# Nanobody against a STAS/SEC14 domain-containing protein: substitution walkthrough

The target is a STAS/SEC14 domain-containing protein from Verrucomicrobiota, and the binder is a nanobody of 118 residues. Nothing here is measured in a lab: the structures are computed, and each effect is called from how a structure prediction model rates the interface.

Target sequence: MPYKTEWRNRGVCWTYTGTVSGEDILKSNLDIYGDERFDDLKYQIVNLLEAEKIEVSERHMQKVAHLDAAAARTNKRVRVAVVAADKDARLLHELYVKHLSDGGWTSKLFDSIESAEAWVK

Starting nanobody sequence: QVQLVESGGGLVQPGGSLRLSCAASGFTIDTYVMNWYRQVPGQGLEWVTSIWPDGDTLYADSVKGRFTVSRDNPKSTVSLQMNSLKPEDTGVYYCMANDISYDPSTHWGQGTQVTVSS

Numbering runs sequentially along each chain, so nanobody positions may differ from standard antibody schemes.

In the starting model, the nanobody sits on a mostly helical face of the target. This face mixes greasy residues (Leu26, Leu30, Leu67, Ala69, Ala70) with positively charged ones (Lys27, Arg59, Lys63, Arg73). From CDR2, the binder's Trp52 lies against target Leu26 and Lys63, Leu58 covers Glu23, Leu26 and Lys27, and Asp54 and Asp56 form salt bridges with Arg59, Asp56 also reaching Lys63. From CDR3, Asn98 touches Leu67, Ile100 touches His66, and Pro104 rests on Ala69, Ala70 and Arg73. Val33 in CDR1 adds a contact with Leu67. The framework contributes too: Trp47 covers Lys27 and Leu30, Asp61 pairs with Lys27, Tyr37 hydrogen-bonds to the backbone of Leu30, and Leu45 and Trp108 sit against Gly34.

Each step below starts from the best design so far, called the parent sequence. A substitution is carried forward only if it is predicted to improve on that parent.

## 1. Step 1: I100V

Ile100 sits in CDR3, where its side chain packs against target His66. The substitution trims it to a slightly smaller branched residue.

Variant I100V on the binder; predicted affinity is about matched to the parent sequence, which stays as it is. Val100 still packs against His66, and its backbone now hydrogen-bonds to the same residue. Elsewhere, the binder's Asp103 gains a salt bridge with target Arg73. The likely reason for the small effect is that valine is nearly as greasy as isoleucine and keeps the main contact.

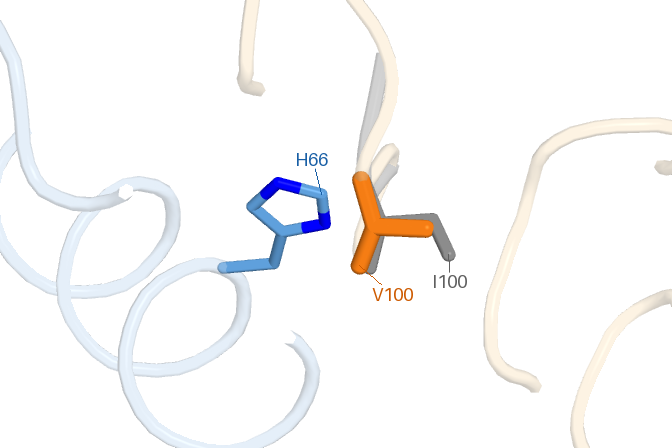
Close-up of I100V near target His66, with the old side chain in gray, the new one in orange and the target's residue in blue. These views use one predicted model apiece and draw its polar contacts as dashes; a bond that most other predictions lack is treated as absent in the text.

## 2. Step 2: N35Y

Asn35 lies at the end of CDR1 and makes only marginal contact with target Leu30. Tyrosine puts a much larger aromatic side chain there.

Checked N35Y in silico; it looks like a severe binder downgrade, and the parent sequence is kept. The model no longer settles on a credible placement for the nanobody, so there are no new contacts to interpret. A plausible cause is size: a bulky ring may not fit where a small side chain sat.

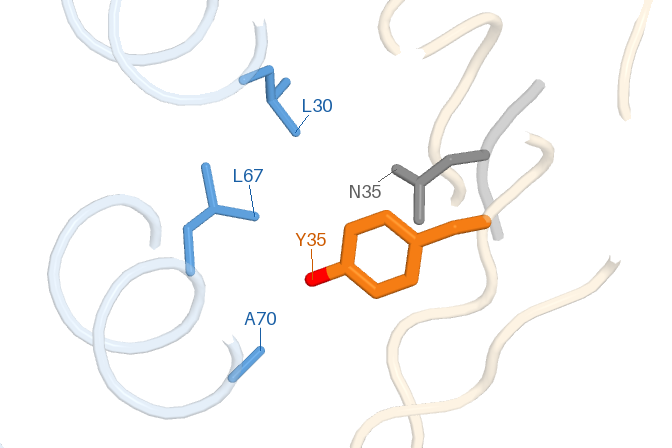
Close-up of N35Y, with target residues Leu30, Leu67 and Ala70 drawn.

## 3. Step 3: S50N/Y59R

Both positions belong to CDR2. Ser50 has a marginal contact with target Leu30, while Tyr59 hydrogen-bonds to target Lys27 through its own backbone rather than its ring.

Swap in S50N/Y59R and the binder ends up predicted to bind about like the parent sequence, which remains unchanged. Asn50 makes the same marginal contact, and Arg59 of the binder keeps the backbone hydrogen bond. Trp52 also reaches Leu67, Asp54 pairs with Lys63, and Asp103 pairs with Arg73. The result probably reflects a bond at position 59 that does not depend on the side chain.

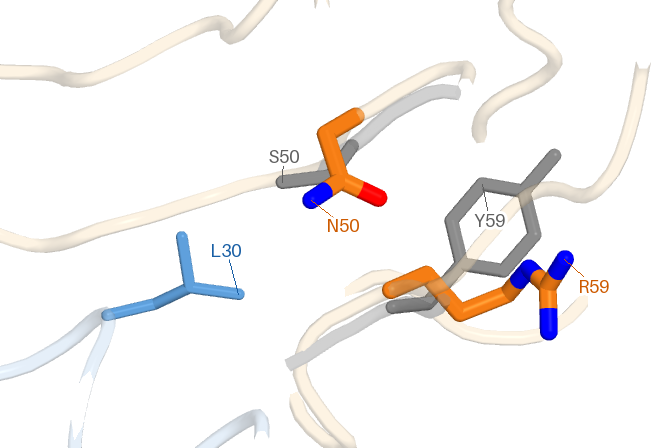
Close-up of S50N/Y59R, with target Leu30 drawn.

## 4. Step 4: S105D

Ser105 is in CDR3 and has no steady contact with the target. Aspartate brings a negative charge to the neighborhood of target Arg73.

Variant S105D on the binder; predicted affinity is about matched to the parent sequence, which is retained. Asp105 comes only marginally close to Arg73, and no salt bridge forms. Opposite charges can attract, but here the contact seems too slight to matter.

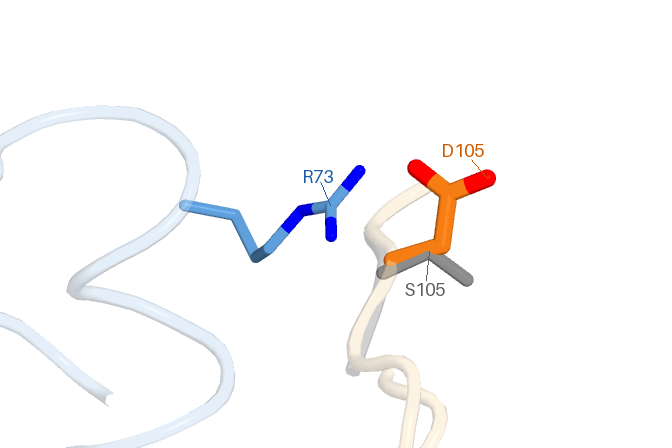
Close-up of S105D, with target Arg73 drawn.

## 5. Step 5: W52Y/N98D

Trp52, in CDR2, packs against target Leu26 and Lys63. Asn98, in CDR3, packs against Leu67. The pair exchanges a large aromatic for a smaller one and a neutral polar side chain for a charged one.

Checked W52Y/N98D in silico; it looks like a severe binder downgrade, and the parent sequence stands. The model finds no dependable pose, so neither new side chain has contacts worth reading. A charge facing greasy Leu67 is one possible cause, but the loss cannot be divided between the two substitutions from this step.

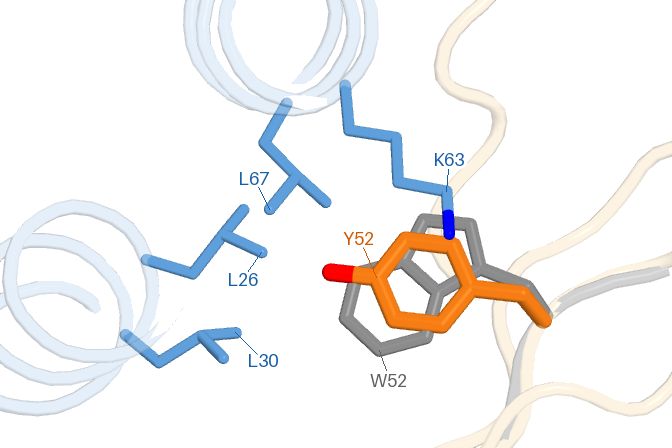
Close-up of W52Y, with the variant laid onto the earlier design's pose and target residues Leu26, Leu30, Lys63 and Leu67 drawn.

## 6. Step 6: W52F/I100L

Trp52 again starts against Leu26 and Lys63, and Ile100 against His66. This time both replacements are hydrophobic: phenylalanine in CDR2 and leucine in CDR3.

Swap in W52F/I100L and the binder ends up predicted to bind about like the parent sequence, which is not replaced. Phe52 keeps both contacts of the tryptophan, and Leu100 touches Leu67 as well as His66. Asp54 gains a salt bridge with Lys63, while Leu58 loses its packing on Lys27. The modest effect fits the conserved greasy character at both positions.

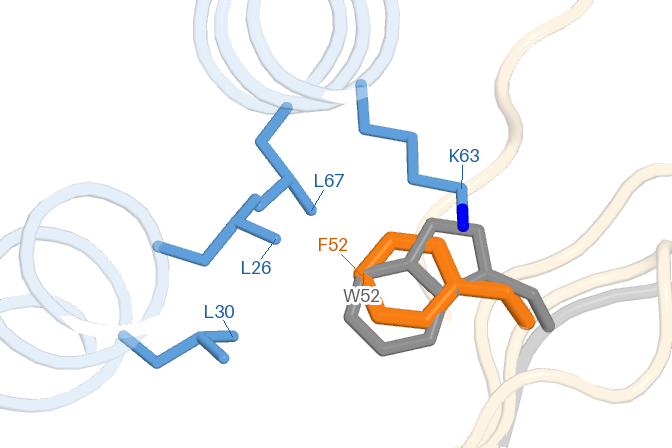
Close-up of W52F, with target residues Leu26, Leu30, Lys63 and Leu67 drawn.

## 7. Step 7: T106M

Thr106 sits late in CDR3 without a steady target contact. Methionine is longer, flexible and more hydrophobic.

Variant T106M on the binder; predicted affinity is increased relative to the parent sequence, so T106M is carried forward. Met106 now packs against target Ala71 and Thr74, and the binder's Asn98 adds a contact with Ala70. The gain likely comes from a longer, greasy side chain covering surface that threonine leaves uncovered.

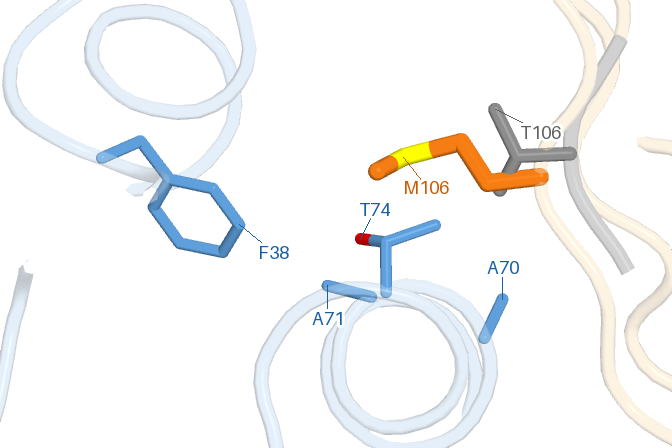
Close-up of T106M, with target residues Phe38, Ala70, Ala71 and Thr74 drawn.

## 8. Step 8: N98D

In the current parent, CDR3 residue Asn98 packs against target Leu67 and Ala70. Aspartate is similar in size but carries a negative charge.

Checked N98D in silico; it looks like a binder downgrade, and the parent sequence, with Met106, is kept. The nanobody takes up a different pose, in which Asp98 has only a faint contact with His66. A charged group is probably a poor match for the greasy Leu67 and Ala70.

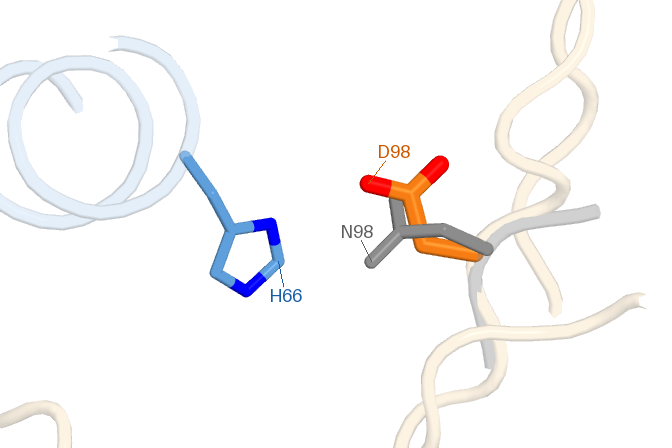
Close-up of N98D, with the old binder laid onto the new pose and target His66 drawn.

## 9. Step 9: D56S/L58K

These CDR2 neighbors do different jobs. Asp56 forms a salt bridge with target Lys63, and Leu58 packs against Glu23, Leu26 and Lys27. The substitutions remove the first residue's charge and give the second a positive one.

Swap in D56S/L58K and the binder ends up predicted to be far weaker, so the parent sequence is unchanged. No reliable pose emerges. Losing a negative charge near Lys63 while placing a lysine near Lys27 could both hurt, but the step does not separate them.

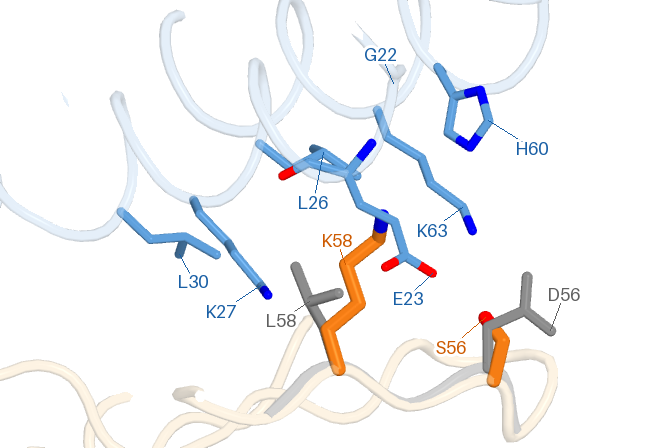
Close-up of D56S/L58K, with the variant laid onto the earlier design's pose and target residues Gly22, Glu23, Leu26, Lys27, Leu30, His60 and Lys63 drawn.

## 10. Step 10: D99Y/S105G

Both residues are in CDR3 and sit at the edge of contact: Asp99 near target Ala70, Ser105 near Ala70 and Arg73. One becomes a large aromatic, the other loses its side chain.

Variant D99Y/S105G on the binder; predicted affinity is about matched to the parent sequence, which is kept. Tyr99 and Gly105 remain peripheral. Around them, Val33 and Pro53 gain contacts with His66 and Trp52 with Leu67, while Asn98 loses Leu67 and Pro104 loses Ala69 and Ala70. These gains and losses may roughly cancel.

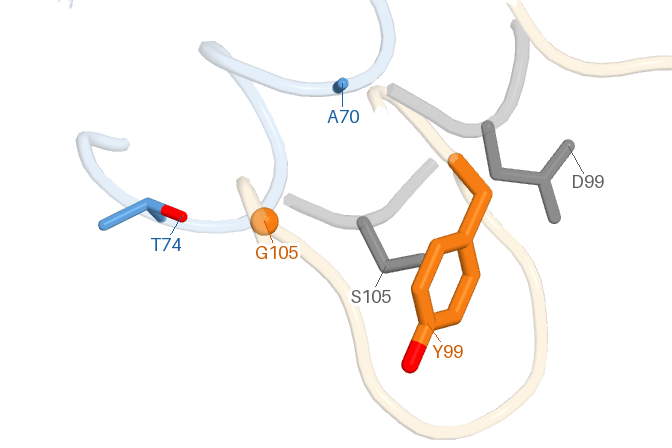
Close-up of D99Y/S105G, with the old binder laid onto the new pose and target residues Ala70 and Thr74 drawn.

## 11. Step 11: D56P

Asp56 in CDR2 still holds its salt bridge with target Lys63. Proline has no charge and is more rigid.

Checked D56P in silico; it looks like a binder downgrade, and the parent sequence remains in place. Pro56 only grazes Lys63, and the binder's Lys64 now lies close to target Lys27, setting like charges near each other. The lost salt bridge is the most direct explanation.

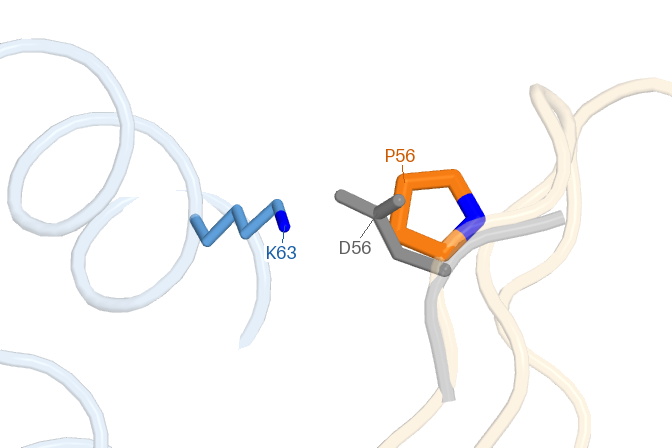
Close-up of D56P, with target Lys63 drawn.

## 12. Step 12: M106P

Met106, in CDR3, packs against target Ala71 and Thr74. Proline is shorter and restricts the loop's backbone.

Swap in M106P and the binder ends up predicted to be far weaker; the parent sequence keeps its methionine. Pro106 still touches Thr74 but not Ala71. Nearby, Asn98 loses Leu67 and Pro104 loses Ala69 and Ala70, while the binder's Lys64 approaches Lys27. Proline's rigidity may disturb the loop beyond its own position.

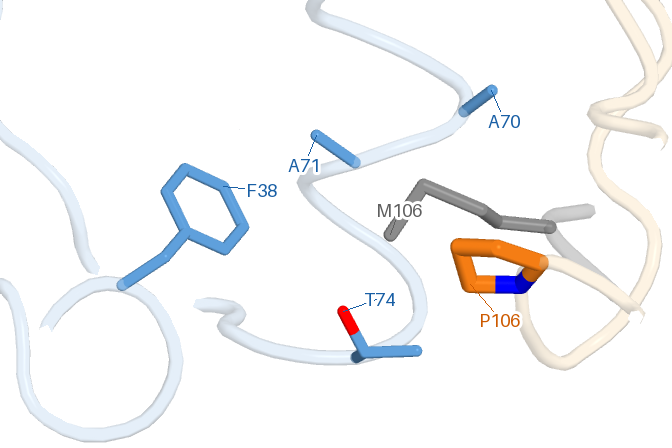
Close-up of M106P, with target residues Phe38, Ala70, Ala71 and Thr74 drawn.

## 13. Step 13: M106S

The same methionine, still against Ala71 and Thr74, is now replaced by serine, which is small and polar.

Variant M106S on the binder; predicted affinity is decreased relative to the parent sequence, which therefore stays. Ser106 hydrogen-bonds to the backbone of target Ala70 but no longer packs against Ala71 or Thr74. The new polar bond apparently does not make up for the lost hydrophobic cover.

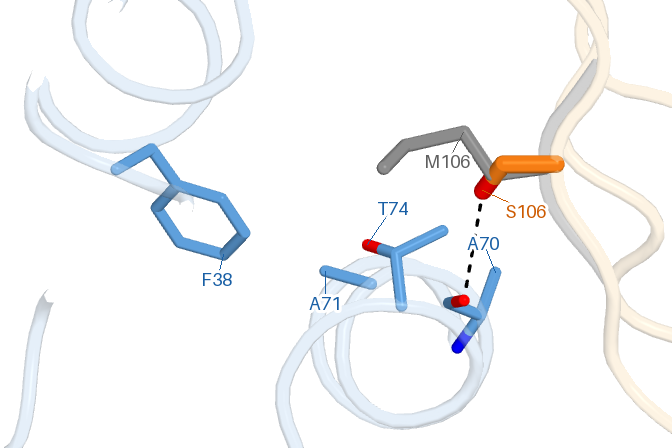
Close-up of M106S, with target residues Phe38, Ala70, Ala71 and Thr74 drawn.

## 14. Step 14: L58Y/M96R

Leu58 in CDR2 packs against target Glu23, Leu26 and Lys27. Met96, at the start of CDR3, packs against target Tyr33. Tyrosine and arginine bring larger, more polar side chains.

Checked L58Y/M96R in silico; it looks like a binder downgrade, and the parent sequence is retained. The pose shifts. Tyr58 touches Glu23, Leu26 and Lys63, and Arg96 hydrogen-bonds to the backbone of Tyr33. New salt bridges join Asp54 to Lys63 and the binder's Lys64 to Glu23, and Trp52 reaches Leu67, but Asn98 loses Leu67 and Ala70 and Pro104 loses Ala69. Weaker hydrophobic packing by CDR3 may outweigh the polar gains; which substitution is responsible remains open.

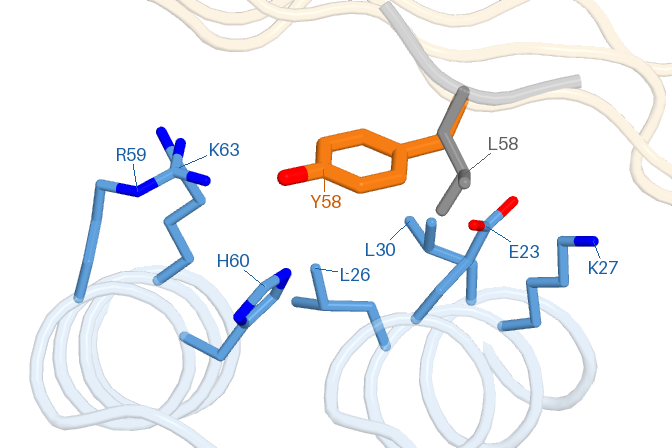
Close-up of L58Y, with target residues Glu23, Leu26, Lys27, Leu30, Arg59, His60 and Lys63 drawn.

## 15. Step 15: D56Y/N98I

Asp56 in CDR2 pairs with target Lys63, and Asn98 in CDR3 packs against Leu67 and Ala70. The first gives up its charge for an aromatic ring with a hydroxyl; the second becomes fully hydrophobic.

Swap in D56Y/N98I and the binder ends up predicted to be stronger, so both substitutions join the parent sequence. Tyr56 hydrogen-bonds to Glu23 and His60 and packs against Leu26 and Lys63. Ile98 packs against Tyr33 and Leu67. Asp54 now pairs with Lys63 and Met106 reaches Tyr33, though Val33 loses Leu67. Tyrosine can combine polar and greasy contacts, and isoleucine suits a hydrophobic patch, but their shares of the gain are unknown.

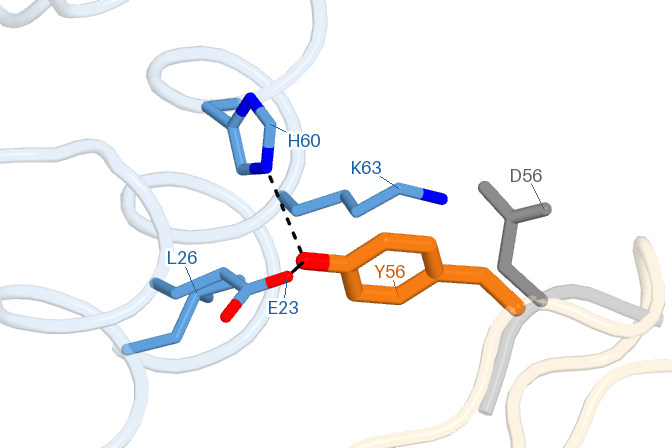
Close-up of D56Y, with target residues Glu23, Leu26, His60 and Lys63 drawn.

## 16. Step 16: Y59D

Tyr59 in CDR2 still contacts target Lys27 through a backbone hydrogen bond. Aspartate replaces its ring with a short, charged side chain.

Variant Y59D on the binder; predicted affinity is about matched to the parent sequence, which is left alone. Asp59 keeps the same backbone bond and adds no side-chain contact. That suggests the side chain matters little here.

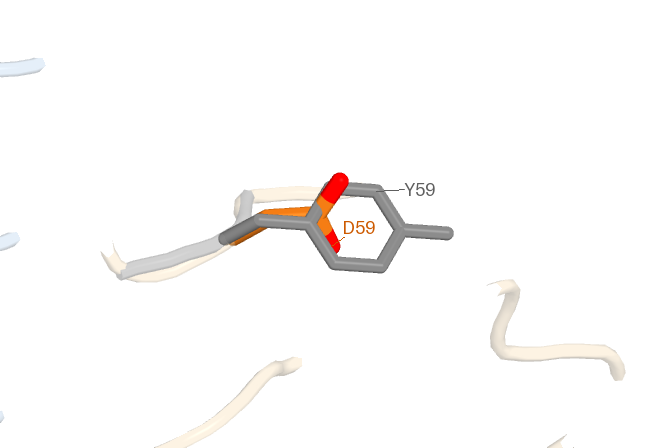
Close-up of Y59D, where no target residue is close enough to be drawn.

## 17. Step 17: D54E/D103E

Asp54 in CDR2 forms salt bridges with target Arg59 and Lys63, and Asp103 in CDR3 forms one with Arg73. Both substitutions lengthen the side chain while preserving its negative charge.

Checked D54E/D103E in silico; it looks like a wash, and the parent sequence is not changed. Glu54 keeps both salt bridges, whereas Glu103 has no steady contact. Tyr56 also loses its packing on Leu26. Preserved charge at position 54 probably helps hold the interface together.

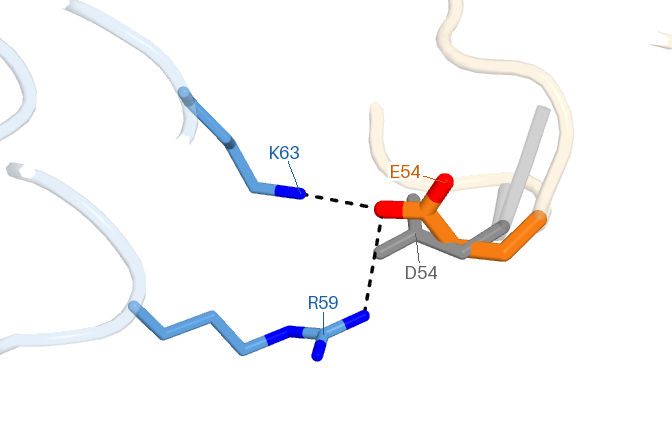
Close-up of D54E, with target residues Arg59 and Lys63 drawn.

## 18. Step 18: D103N

Asp103, in CDR3, has its salt bridge with target Arg73 in the parent. Asparagine is close in size but neutral.

Swap in D103N and the binder ends up predicted to bind about like the parent sequence, which stays. Asn103 makes no steady target contact. The lost salt bridge seems to contribute little, perhaps because the rest of the interface carries most of the binding.

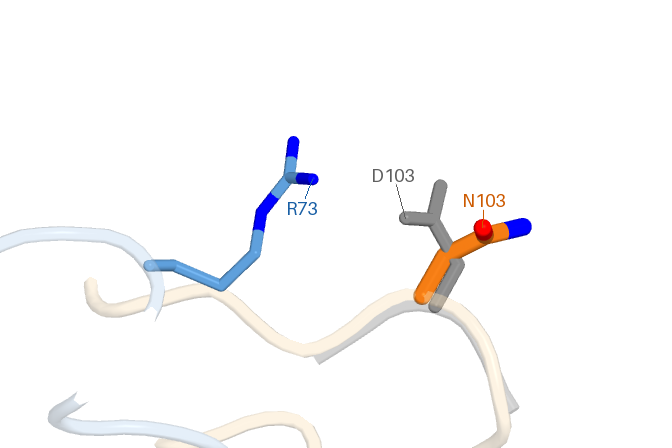
Close-up of D103N, with target Arg73 drawn.

## 19. Step 19: S50I/I98W

Ser50 in CDR2 makes marginal contact with target Leu30, and Ile98 in CDR3 packs against Tyr33 and Leu67. Both positions receive larger hydrophobic side chains.

Variant S50I/I98W on the binder; predicted affinity is strongly decreased relative to the parent sequence, which is kept. Ile50 packs against Leu30, and Trp98 touches Tyr33, Leu67 and Ala70. Yet Tyr37 loses its contacts with Leu30 and Gly34, Tyr56 loses Leu26, and the binder's Lys64 nears Lys27. Extra bulk may push neighboring contacts apart, though the two substitutions cannot be judged separately.

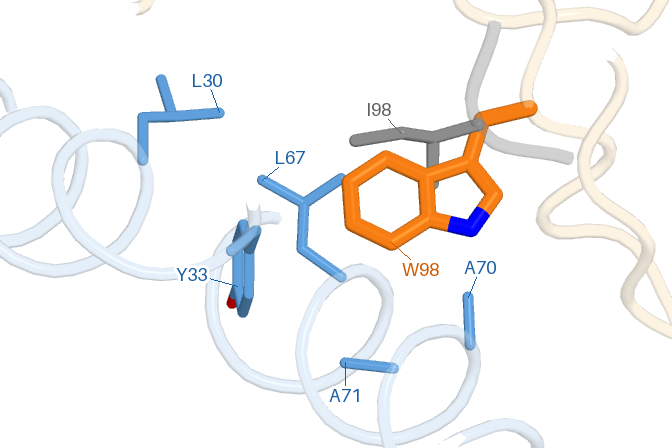
Close-up of I98W, with target residues Leu30, Tyr33, Leu67, Ala70 and Ala71 drawn.

## The final design

The best design carries T106M, D56Y and N98I, and is predicted to bind far better than the starting nanobody.

Final nanobody sequence: QVQLVESGGGLVQPGGSLRLSCAASGFTIDTYVMNWYRQVPGQGLEWVTSIWPDGYTLYADSVKGRFTVSRDNPKSTVSLQMNSLKPEDTGVYYCMAIDISYDPSMHWGQGTQVTVSS

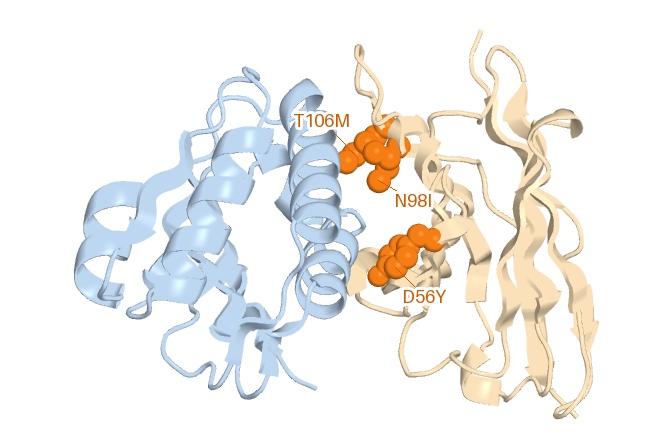
The whole final complex, with the target in pale blue, the binder in pale orange and the side chains that differ from the start shown as orange spheres.

## What this target wants from a binder

The predictions favor a nanobody that covers the greasy helical surface with well-sized hydrophobic side chains and places polar groups around it. In CDR3, position 106 gives the clearest lesson: methionine is favored over threonine, serine and proline, and serine's hydrogen bond is not enough to compensate. Position 98 appears to suit a medium-sized hydrophobic residue. Aspartate alone is unfavorable there, while the cases for isoleucine and against tryptophan each come from paired substitutions. Position 100 tolerates valine, and leucine in a pair, so a greasy side chain against His66 seems sufficient.

In CDR2, position 56 needs a side chain that engages its surroundings. Aspartate does so by charge and tyrosine by hydrogen bonds and packing, whereas proline does neither well; tyrosine's benefit was seen only together with N98I. Position 52 accepts phenylalanine in place of tryptophan, at least in a pair, so a large hydrophobic aromatic is a sensible choice. Leucine at 58 is best left alone, although both alternatives were tested alongside other changes. A negative charge at 54 suits Arg59 and Lys63, and glutamate appears to serve as well as aspartate.

Other positions offer more freedom. The side chain at 59 seems largely interchangeable because its contact comes from the backbone, and the salt bridge from 103 looks dispensable. Position 105 also tolerates change. The main things to avoid are a bulky tyrosine at 35, a negative charge facing Leu67, and proline at 106. More contacts do not guarantee a better prediction: a new one helps only if the surrounding interface stays in place.